User: The target is the cyanophage baseplate Pam3 plug gp18 domain-containing protein.

Target sequence: MTPLNFQAGFTDQTLQAVFDDTPVSLRLRWNERFGFWSLGIYDRESVPIITGVKLVQNYPLLKNFSLDNFTGDLYFIRTYGEKTRPDIDSIGGDHLLLYASKEEINEFISTNG

Starting minibinder: SNNAERAMKKAAEKIAKHPKPNMRRRMRRRFKKAVASGKASPGDAAKNERAMKKEYKRMKKRIQRQFKQIMRLKAS

In silico complex, binder last:
Amino acid sequence: MTPLNFQAGFTDQTLQAVFDDTPVSLRLRWNERFGFWSLGIYDRESVPIITGVKLVQNYPLLKNFSLDNFTGDLYFIRTYGEKTRPDIDSIGGDHLLLYASKEEINEFISTNG
Amino acid sequence: SNNAERAMKKAAEKIAKHPKPNMRRRMRRRFKKAVASGKASPGDAAKNERAMKKEYKRMKKRIQRQFKQIMRLKAS
Repeated sequence: MTPLNFQAGFTDQTLQAVFDDTPVSLRLRWNERFGFWSLGIYDRESVPIITGVKLVQNYPLLKNFSLDNFTGDLYFIRTYGEKTRPDIDSIGGDHLLLYASKEEINEFISTNG
Repeated sequence: SNNAERAMKKAAEKIAKHPKPNMRRRMRRRFKKAVASGKASPGDAAKNERAMKKEYKRMKKRIQRQFKQIMRLKAS
């Protein structure tokens, strides 16, 4: 699994990453009105792959989508503390956003190794 | 099953060892802030170190439990 190292202290930031050998641009924005982090994923030409992904703890964030660019998923997990909901301090704090490839996910659900 | 459990445990360990943010460094910074604000005393450093070791074990278990939870949703 690949940690996505967004920085603390920004309400809007962009990070370059590679999902399944595909370069992507990730835009992470804090929604002040409703109190959540929103993620957009863009290709190398800045064309949206998917936008408006709410960072919810412990849920496969891309579960209900079929994307042509990559086949993995995103997980937003708590690494420290007892909070049950992400807040503005979660990024660069007690939460971590992870990309997992399809192969890595299959290792977690397969009984035949 | 055992193979999936071992894979999640191994992944949880890798994530717990991730260099940023280091749990030991984060707890040290929080302890320093607590001392500076009068919420803790400087003599609590040994307590903080023992608490950090226990929290590292809890962190690995917490990450593994979250992976199990997520994978149930993925499989359903």

All structures and binding effects here are model predictions, so experiments might show something different.

In the first round, is the binder predicted to attach better after the swap Leu73→Ala?

Advisor: No, it is predicted to attach far less well. Binder Leu73, on helix 2, rests against target Tyr59 and Pro60, and its backbone hydrogen-bonds to target Lys63. The alanine variant has no reliable placement, probably because a methyl group cannot cover those two rings. The starting design remains the reference, the best so far.

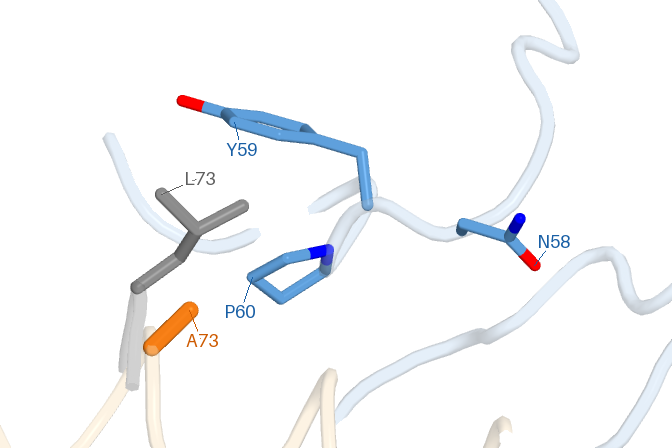
Leu73→Ala is shown with the old side chain in gray, the new one in orange, and target Asn58, Tyr59 and Pro60 in blue. Each close-up shows one of several predicted models, with close polar atoms joined by dashes; the text counts only contacts that most of the models share.

User: Would the Ala7→Gly variant be expected to bind less well than the reference?

Advisor: Yes, far less well in the prediction. Binder Ala7, on helix 1, touches target Glu107 and Phe108, while the glycine variant finds no dependable pose. Glycine removes the contacting methyl group and tends to loosen helices, and either effect could be responsible.

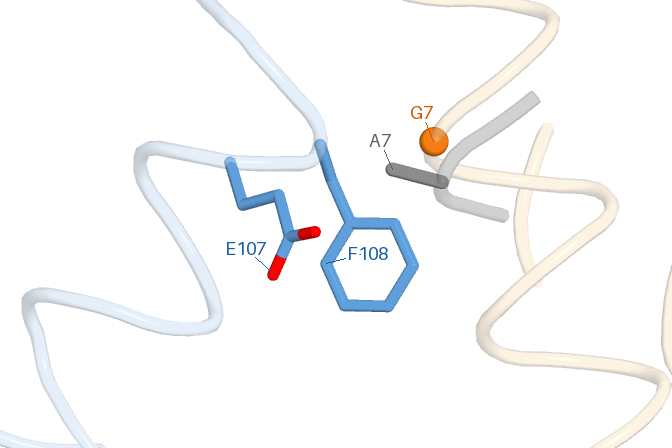
Ala7→Gly is shown beside target Glu107 and Phe108.

User: Is the Met8→Val version a better binder than the reference, as modelled?

Advisor: No, it is modelled as a much poorer one. Binder Met8 lies against target Phe108 from helix 1, and with valine the complex becomes uncertain. Valine is shorter and branches near the backbone, so it may both miss the ring and suit the helix less.

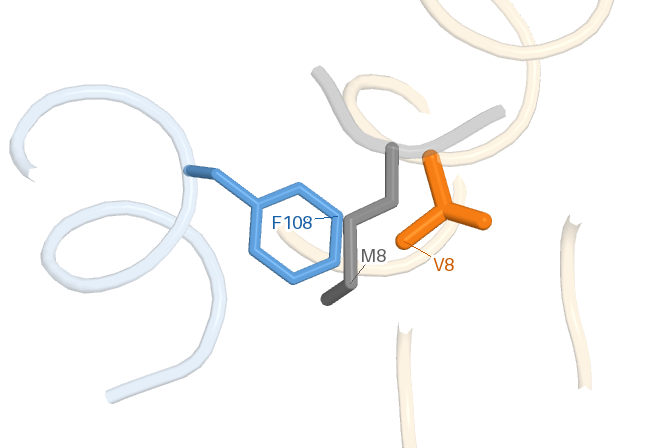
Met8→Val is shown beside target Phe108.

User: After Asn3→Leu, is the binder predicted to attach better?

Advisor: No, predicted attachment is far weaker. Binder Asn3, early in helix 1, only grazes target Glu107, Ser110 and Asn112, and the leucine variant cannot be placed with confidence. Such faint contacts do not explain so large a loss.

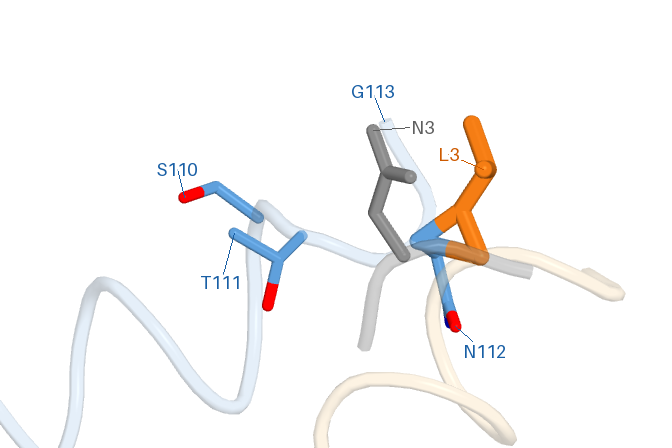
Asn3→Leu is shown near target Ser110, Thr111, Asn112 and Gly113.

User: Would Ser76→Gln weaken predicted binding?

Advisor: No, it is expected to bind about as well, and the reference stays. In the loop ending the binder, either residue hydrogen-bonds to target Lys63 through its backbone, which likely makes the side chain unimportant.

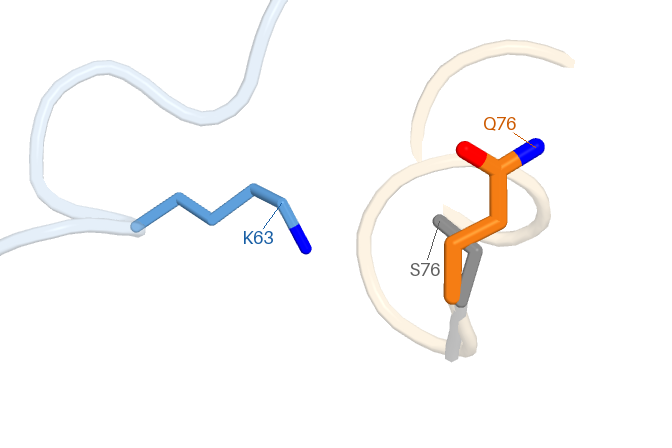
Ser76→Gln is shown beside target Lys63.

User: Does Ile70→Tyr make a better predicted binder?

Advisor: No, the prediction is a far poorer binder. On helix 2, binder Ile70 nestles among target Asn58, Pro60 and Tyr75. Tyrosine yields no trustworthy pose, suggesting that its long, rigid ring does not fit a space that suits a compact hydrophobic group.

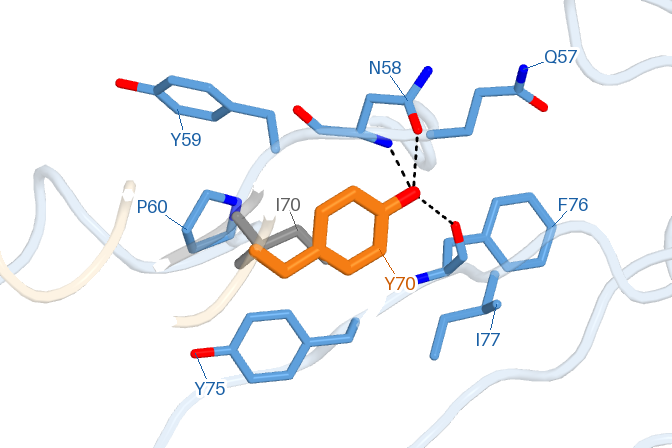
Ile70→Tyr is shown among target residues including Asn58, Pro60, Tyr75 and Ile77.

User: With Ala4→Tyr, does the modelled binder attach better?

Advisor: No, it is modelled to attach much less well. Binder Ala4, on helix 1, sits against target Phe108, and the tyrosine variant has no settled position. There may be room for only a small side chain where the helix meets that ring.

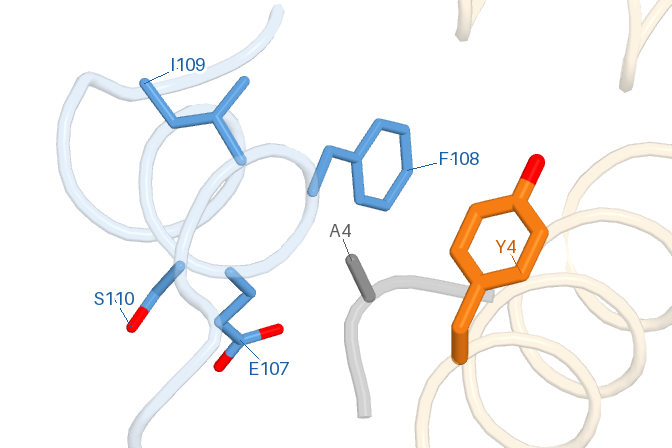
Ala4→Tyr is laid onto the earlier design's pose beside target Glu107, Phe108, Ile109 and Ser110.

User: Would the Lys74→Gln variant be expected to bind less well?

Advisor: No, it is expected to bind better, and it becomes the reference. Binder Lys74, on helix 2, touches target Pro60 and Ile105 and forms a salt bridge with target Asp73. Glutamine keeps the packing and replaces the bridge with hydrogen bonds to target Asp73 and Tyr75. A neutral amide that both donates and accepts hydrogen bonds may suit this partly hydrophobic spot better than a charge.

Elsewhere, binder Ala75 gains contact with target Ile109. Binder Ala7 leaves target Glu107, binder Phe67 leaves target Phe108, and binder Leu73 loses its backbone bond to target Lys63.

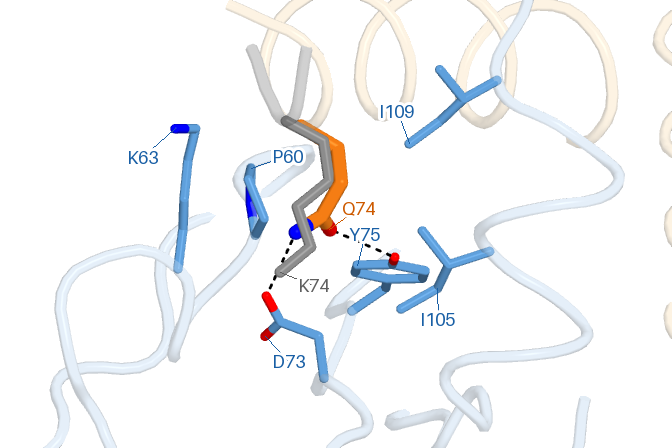
Lys74→Gln is shown among target residues including Pro60, Asp73, Tyr75 and Ile105.

User: On this reference, is the Ser76→Gln version a better predicted binder?

Advisor: No, they are predicted to be on par, so serine stays. The backbone bond to target Lys63 again survives, and binder Ala7 regains target Glu107 without evident benefit.

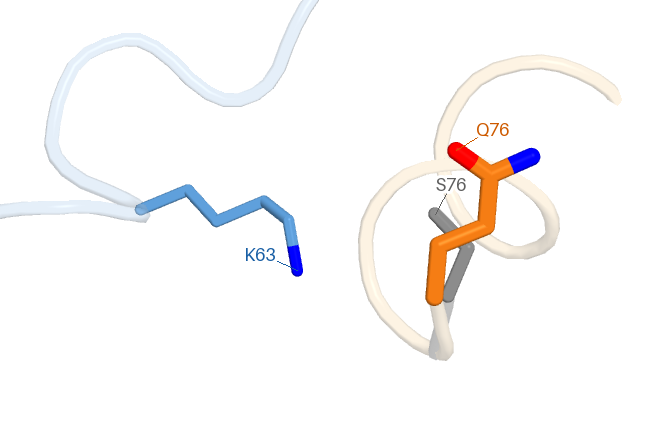
Ser76→Gln is shown next to target Lys63.

User: After Phe67→Arg, is the binder computed to attach better?

Advisor: No, computed attachment is far weaker. Binder Phe67, on helix 2, presses into a hydrophobic patch of target Met1, Ile77 and Leu98. Arginine gives no reliable complex, plausibly because burying a charge among those side chains is costly.

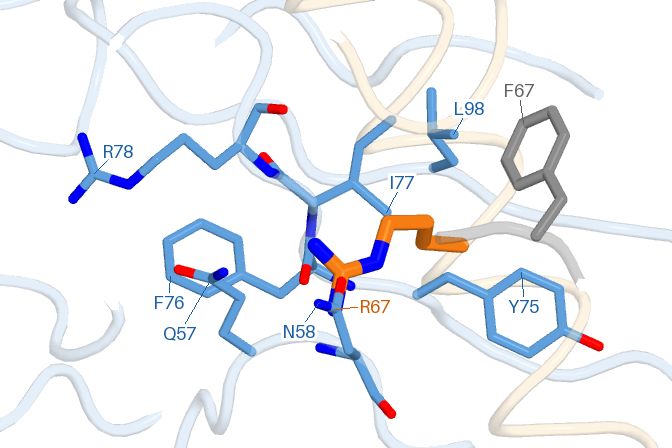
Phe67→Arg is laid onto the earlier design's pose near target residues including Tyr75, Ile77, Arg78 and Leu98.

User: Would the Phe67→Leu variant be predicted to bind less well?

Advisor: No, about as well by prediction, and the reference is unchanged. Leucine keeps target Met1 but no longer reaches target Ile77 or Leu98. Binder Ile15 also loses target Pro3, and binder Arg62 loses target Tyr80. Hydrophobic character seems to matter more here than an aromatic ring.

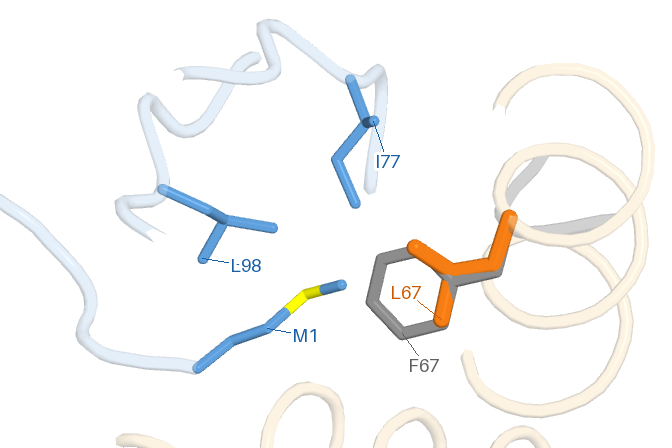
Phe67→Leu is shown with target Met1, Ile77 and Leu98.

User: Is the Phe67→Ile version modelled as a better binder?

Advisor: No, they are modelled as on par, so phenylalanine stays. Isoleucine likewise holds only target Met1. Binder Ile15 shifts from target Pro3 to Met1, binder Lys20 gains target His95 and Leu96, and binder Arg62 loses target Tyr80 and Gly81. Again, a smaller nonpolar residue appears sufficient.

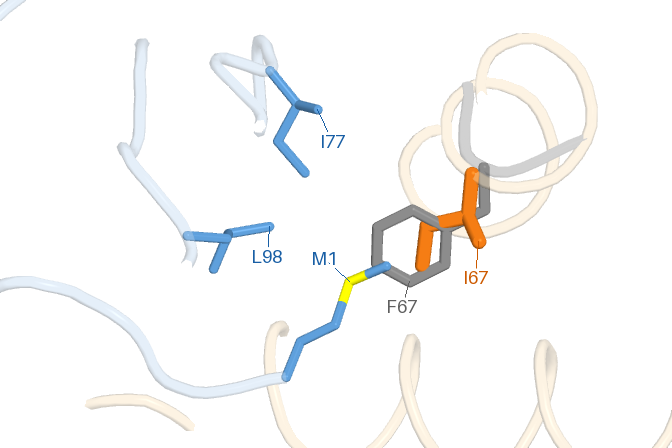
Phe67→Ile is shown with target Met1, Ile77 and Leu98.

User: Does Gln66→Phe improve predicted attachment?

Advisor: No, predicted attachment falls sharply. Binder Gln66, on helix 2, lies against target Asn58, Ile77 and Arg78, hydrogen-bonding to Asn58 and the Arg78 backbone. Phenylalanine is bulkier and its ring cannot make those bonds, which may be why no convincing pose emerges.

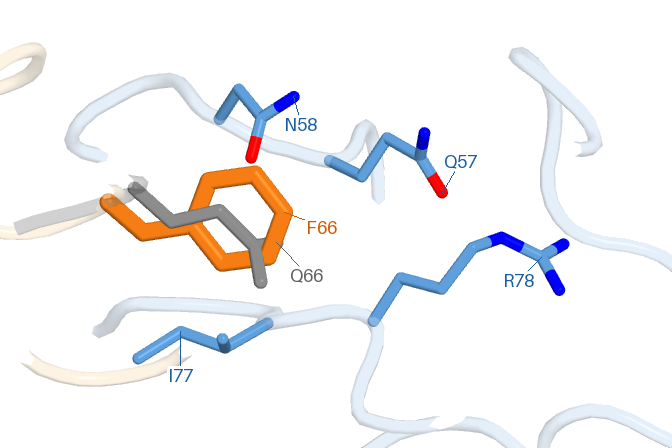
Gln66→Phe is shown with target Gln57, Asn58, Ile77 and Arg78.

User: Would the Arg26→Asp variant be expected to bind less well?

Advisor: No, it is expected to bind better, and it becomes the reference, with Gln74 retained. Binder Arg26, on helix 1, leans on target Tyr80 and forms a salt bridge with target Asp94. Aspartate gives up the bridge but still touches Tyr80 and adds a hydrogen bond to it.

Other binder residues rearrange. Binder Lys20 meets target Tyr80, while binder Arg30 and Glu55 take over from binder Arg62 in pairing with target Glu82 and the Gly81 backbone, respectively. Binder Gln66 stops packing against target Arg78. The gain may come from this wider shift as well as the new bond.

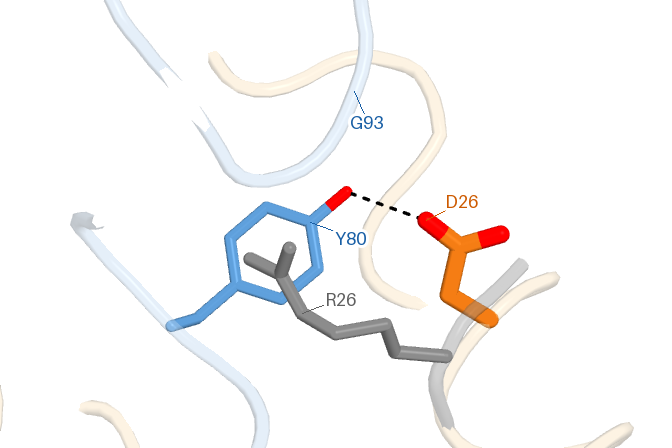
Arg26→Asp is shown near target Tyr80 and Gly93, with the old binder laid onto the new pose.

User: Is the His18→Lys version a better predicted binder?

Advisor: No, the predictions are level, and histidine stays. Binder His18, on helix 1, touches target Pro3 and Leu96 and hydrogen-bonds to target Asn5. Lysine keeps only the Pro3 contact, suggesting that the others contribute little.

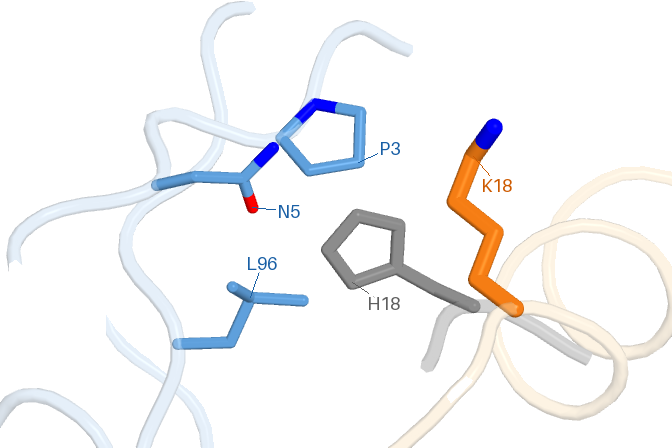
His18→Lys is shown with target Pro3, Asn5 and Leu96.

User: After Leu73→Phe, is the binder modelled to attach better?

Advisor: No, modelled attachment is about as before, so leucine stays. Both residues cover target Tyr59 and Pro60. The backbone bond to target Lys63 returns, and binder Gln66, Phe67 and Ile70 gain contacts with target Gln57, Phe108 and Pro60, respectively, to no clear advantage. Taken with the alanine round, this suggests that the position needs hydrophobic bulk and leucine supplies enough.

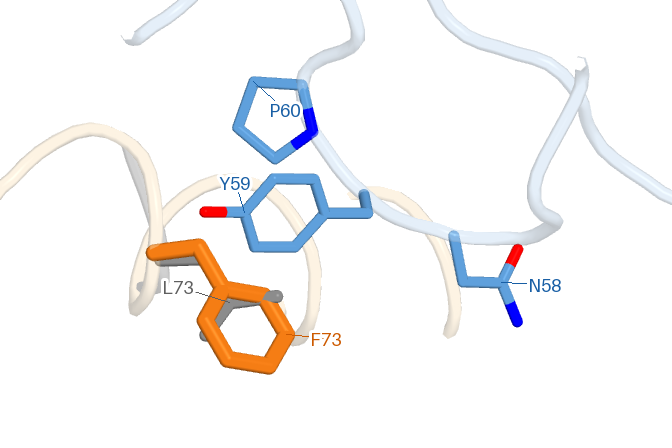
Leu73→Phe is shown with target Asn58, Tyr59 and Pro60.

User: Would the Pro19→Gln variant be predicted to bind less well?

Advisor: No, it is predicted to bind better, and the swap joins the reference. Binder Pro19, in helix 1, has no lasting contact with the target. Glutamine rests against target Thr79 and Leu96 and hydrogen-bonds to Thr79 and the target's Gly93 backbone.

Binder Asn22 now packs against target Tyr80 and bonds to it through its own backbone, and binder Arg25 bonds to the backbone of target Gly92. In exchange, binder Lys20 leaves target Thr79 and Tyr80, and binder Arg30 loses its bridge to target Glu82. The new polar contacts probably help, and removing proline may also relax the helix.

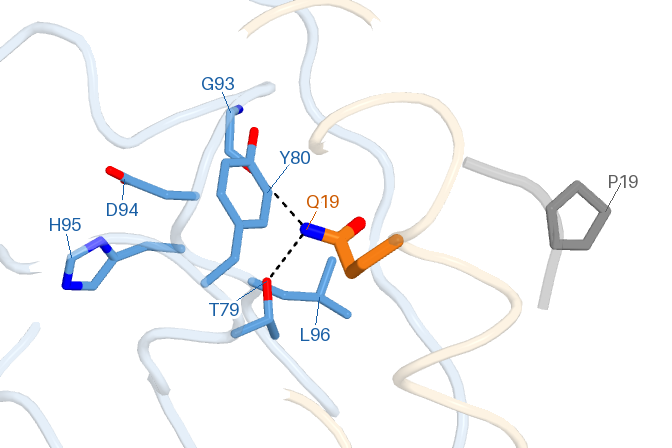
Pro19→Gln is shown near target residues including Thr79, Tyr80, Gly93 and Leu96, with the old binder laid onto the new pose.

User: Is the Ser76→Trp version computed to be a better binder?

Advisor: No, they are computed to be on par, and serine stays. Even this large ring adds no contact, leaving just the same backbone bond to target Lys63.

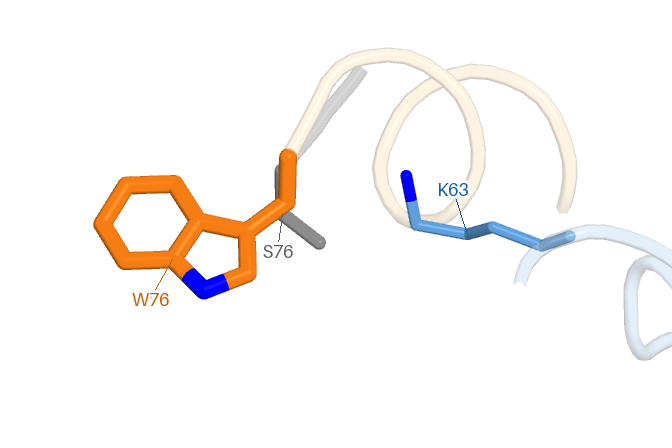
Ser76→Trp is shown beside target Lys63.

User: With Gln69→His, is the binder expected to attach better?

Advisor: No, it is expected to attach about as before, so the reference holds. Either residue at this helix 2 position only brushes target Asn58, so there is probably little to gain or lose.

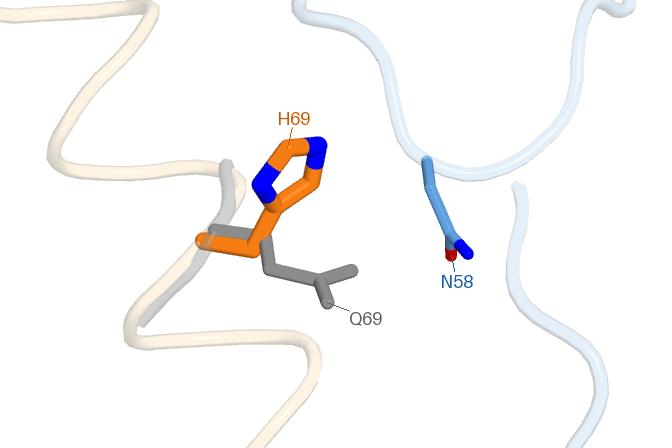
Gln69→His is shown beside target Asn58.

User: Which design ranks best overall?

Advisor: The one carrying Pro19→Gln + Arg26→Asp + Lys74→Gln. It is predicted to bind far better than the start, with a confidently modelled interface.

Its sequence is: SNNAERAMKKAAEKIAKHQKPNMRRDMRRRFKKAVASGKASPGDAAKNERAMKKEYKRMKKRIQRQFKQIMRLQAS

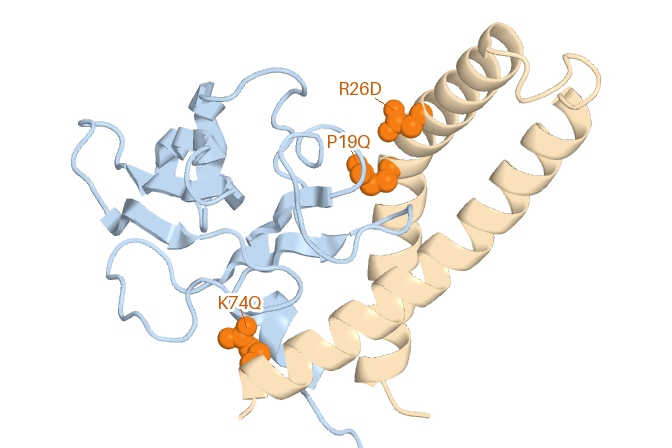
The whole complex is shown with the target in pale blue, the binder in pale orange, and the side chains from Pro19→Gln + Arg26→Asp + Lys74→Gln as orange spheres.

User: What does this target want from a binder?

Advisor: The predictions favor a close hydrophobic fit from both helices. On helix 1, small binder Ala4 and Ala7 and flexible Met8 meet target Phe108. On helix 2, binder position 67 takes phenylalanine, leucine or isoleucine near target Met1. Binder Ile70 fits beside target Pro60 and Tyr75, and binder position 73 takes leucine or phenylalanine over target Tyr59 and Pro60.

Around that packing, they favor hydrogen-bonding side chains: binder Gln19 toward target Thr79 and Gly93, binder Asp26 toward target Tyr80, binder Gln66 toward target Asn58 and Arg78, and binder Gln74 toward target Asp73 and Tyr75. Binder positions 18, 69 and 76 tolerate the swaps tried without gaining from them.

On the binder, the predictions argue against tyrosine at 4 or 70, shrinking 7, 8 or 73, arginine at 67, and phenylalanine at 66. They also favor asparagine over leucine at 3, although the contacts do not show why.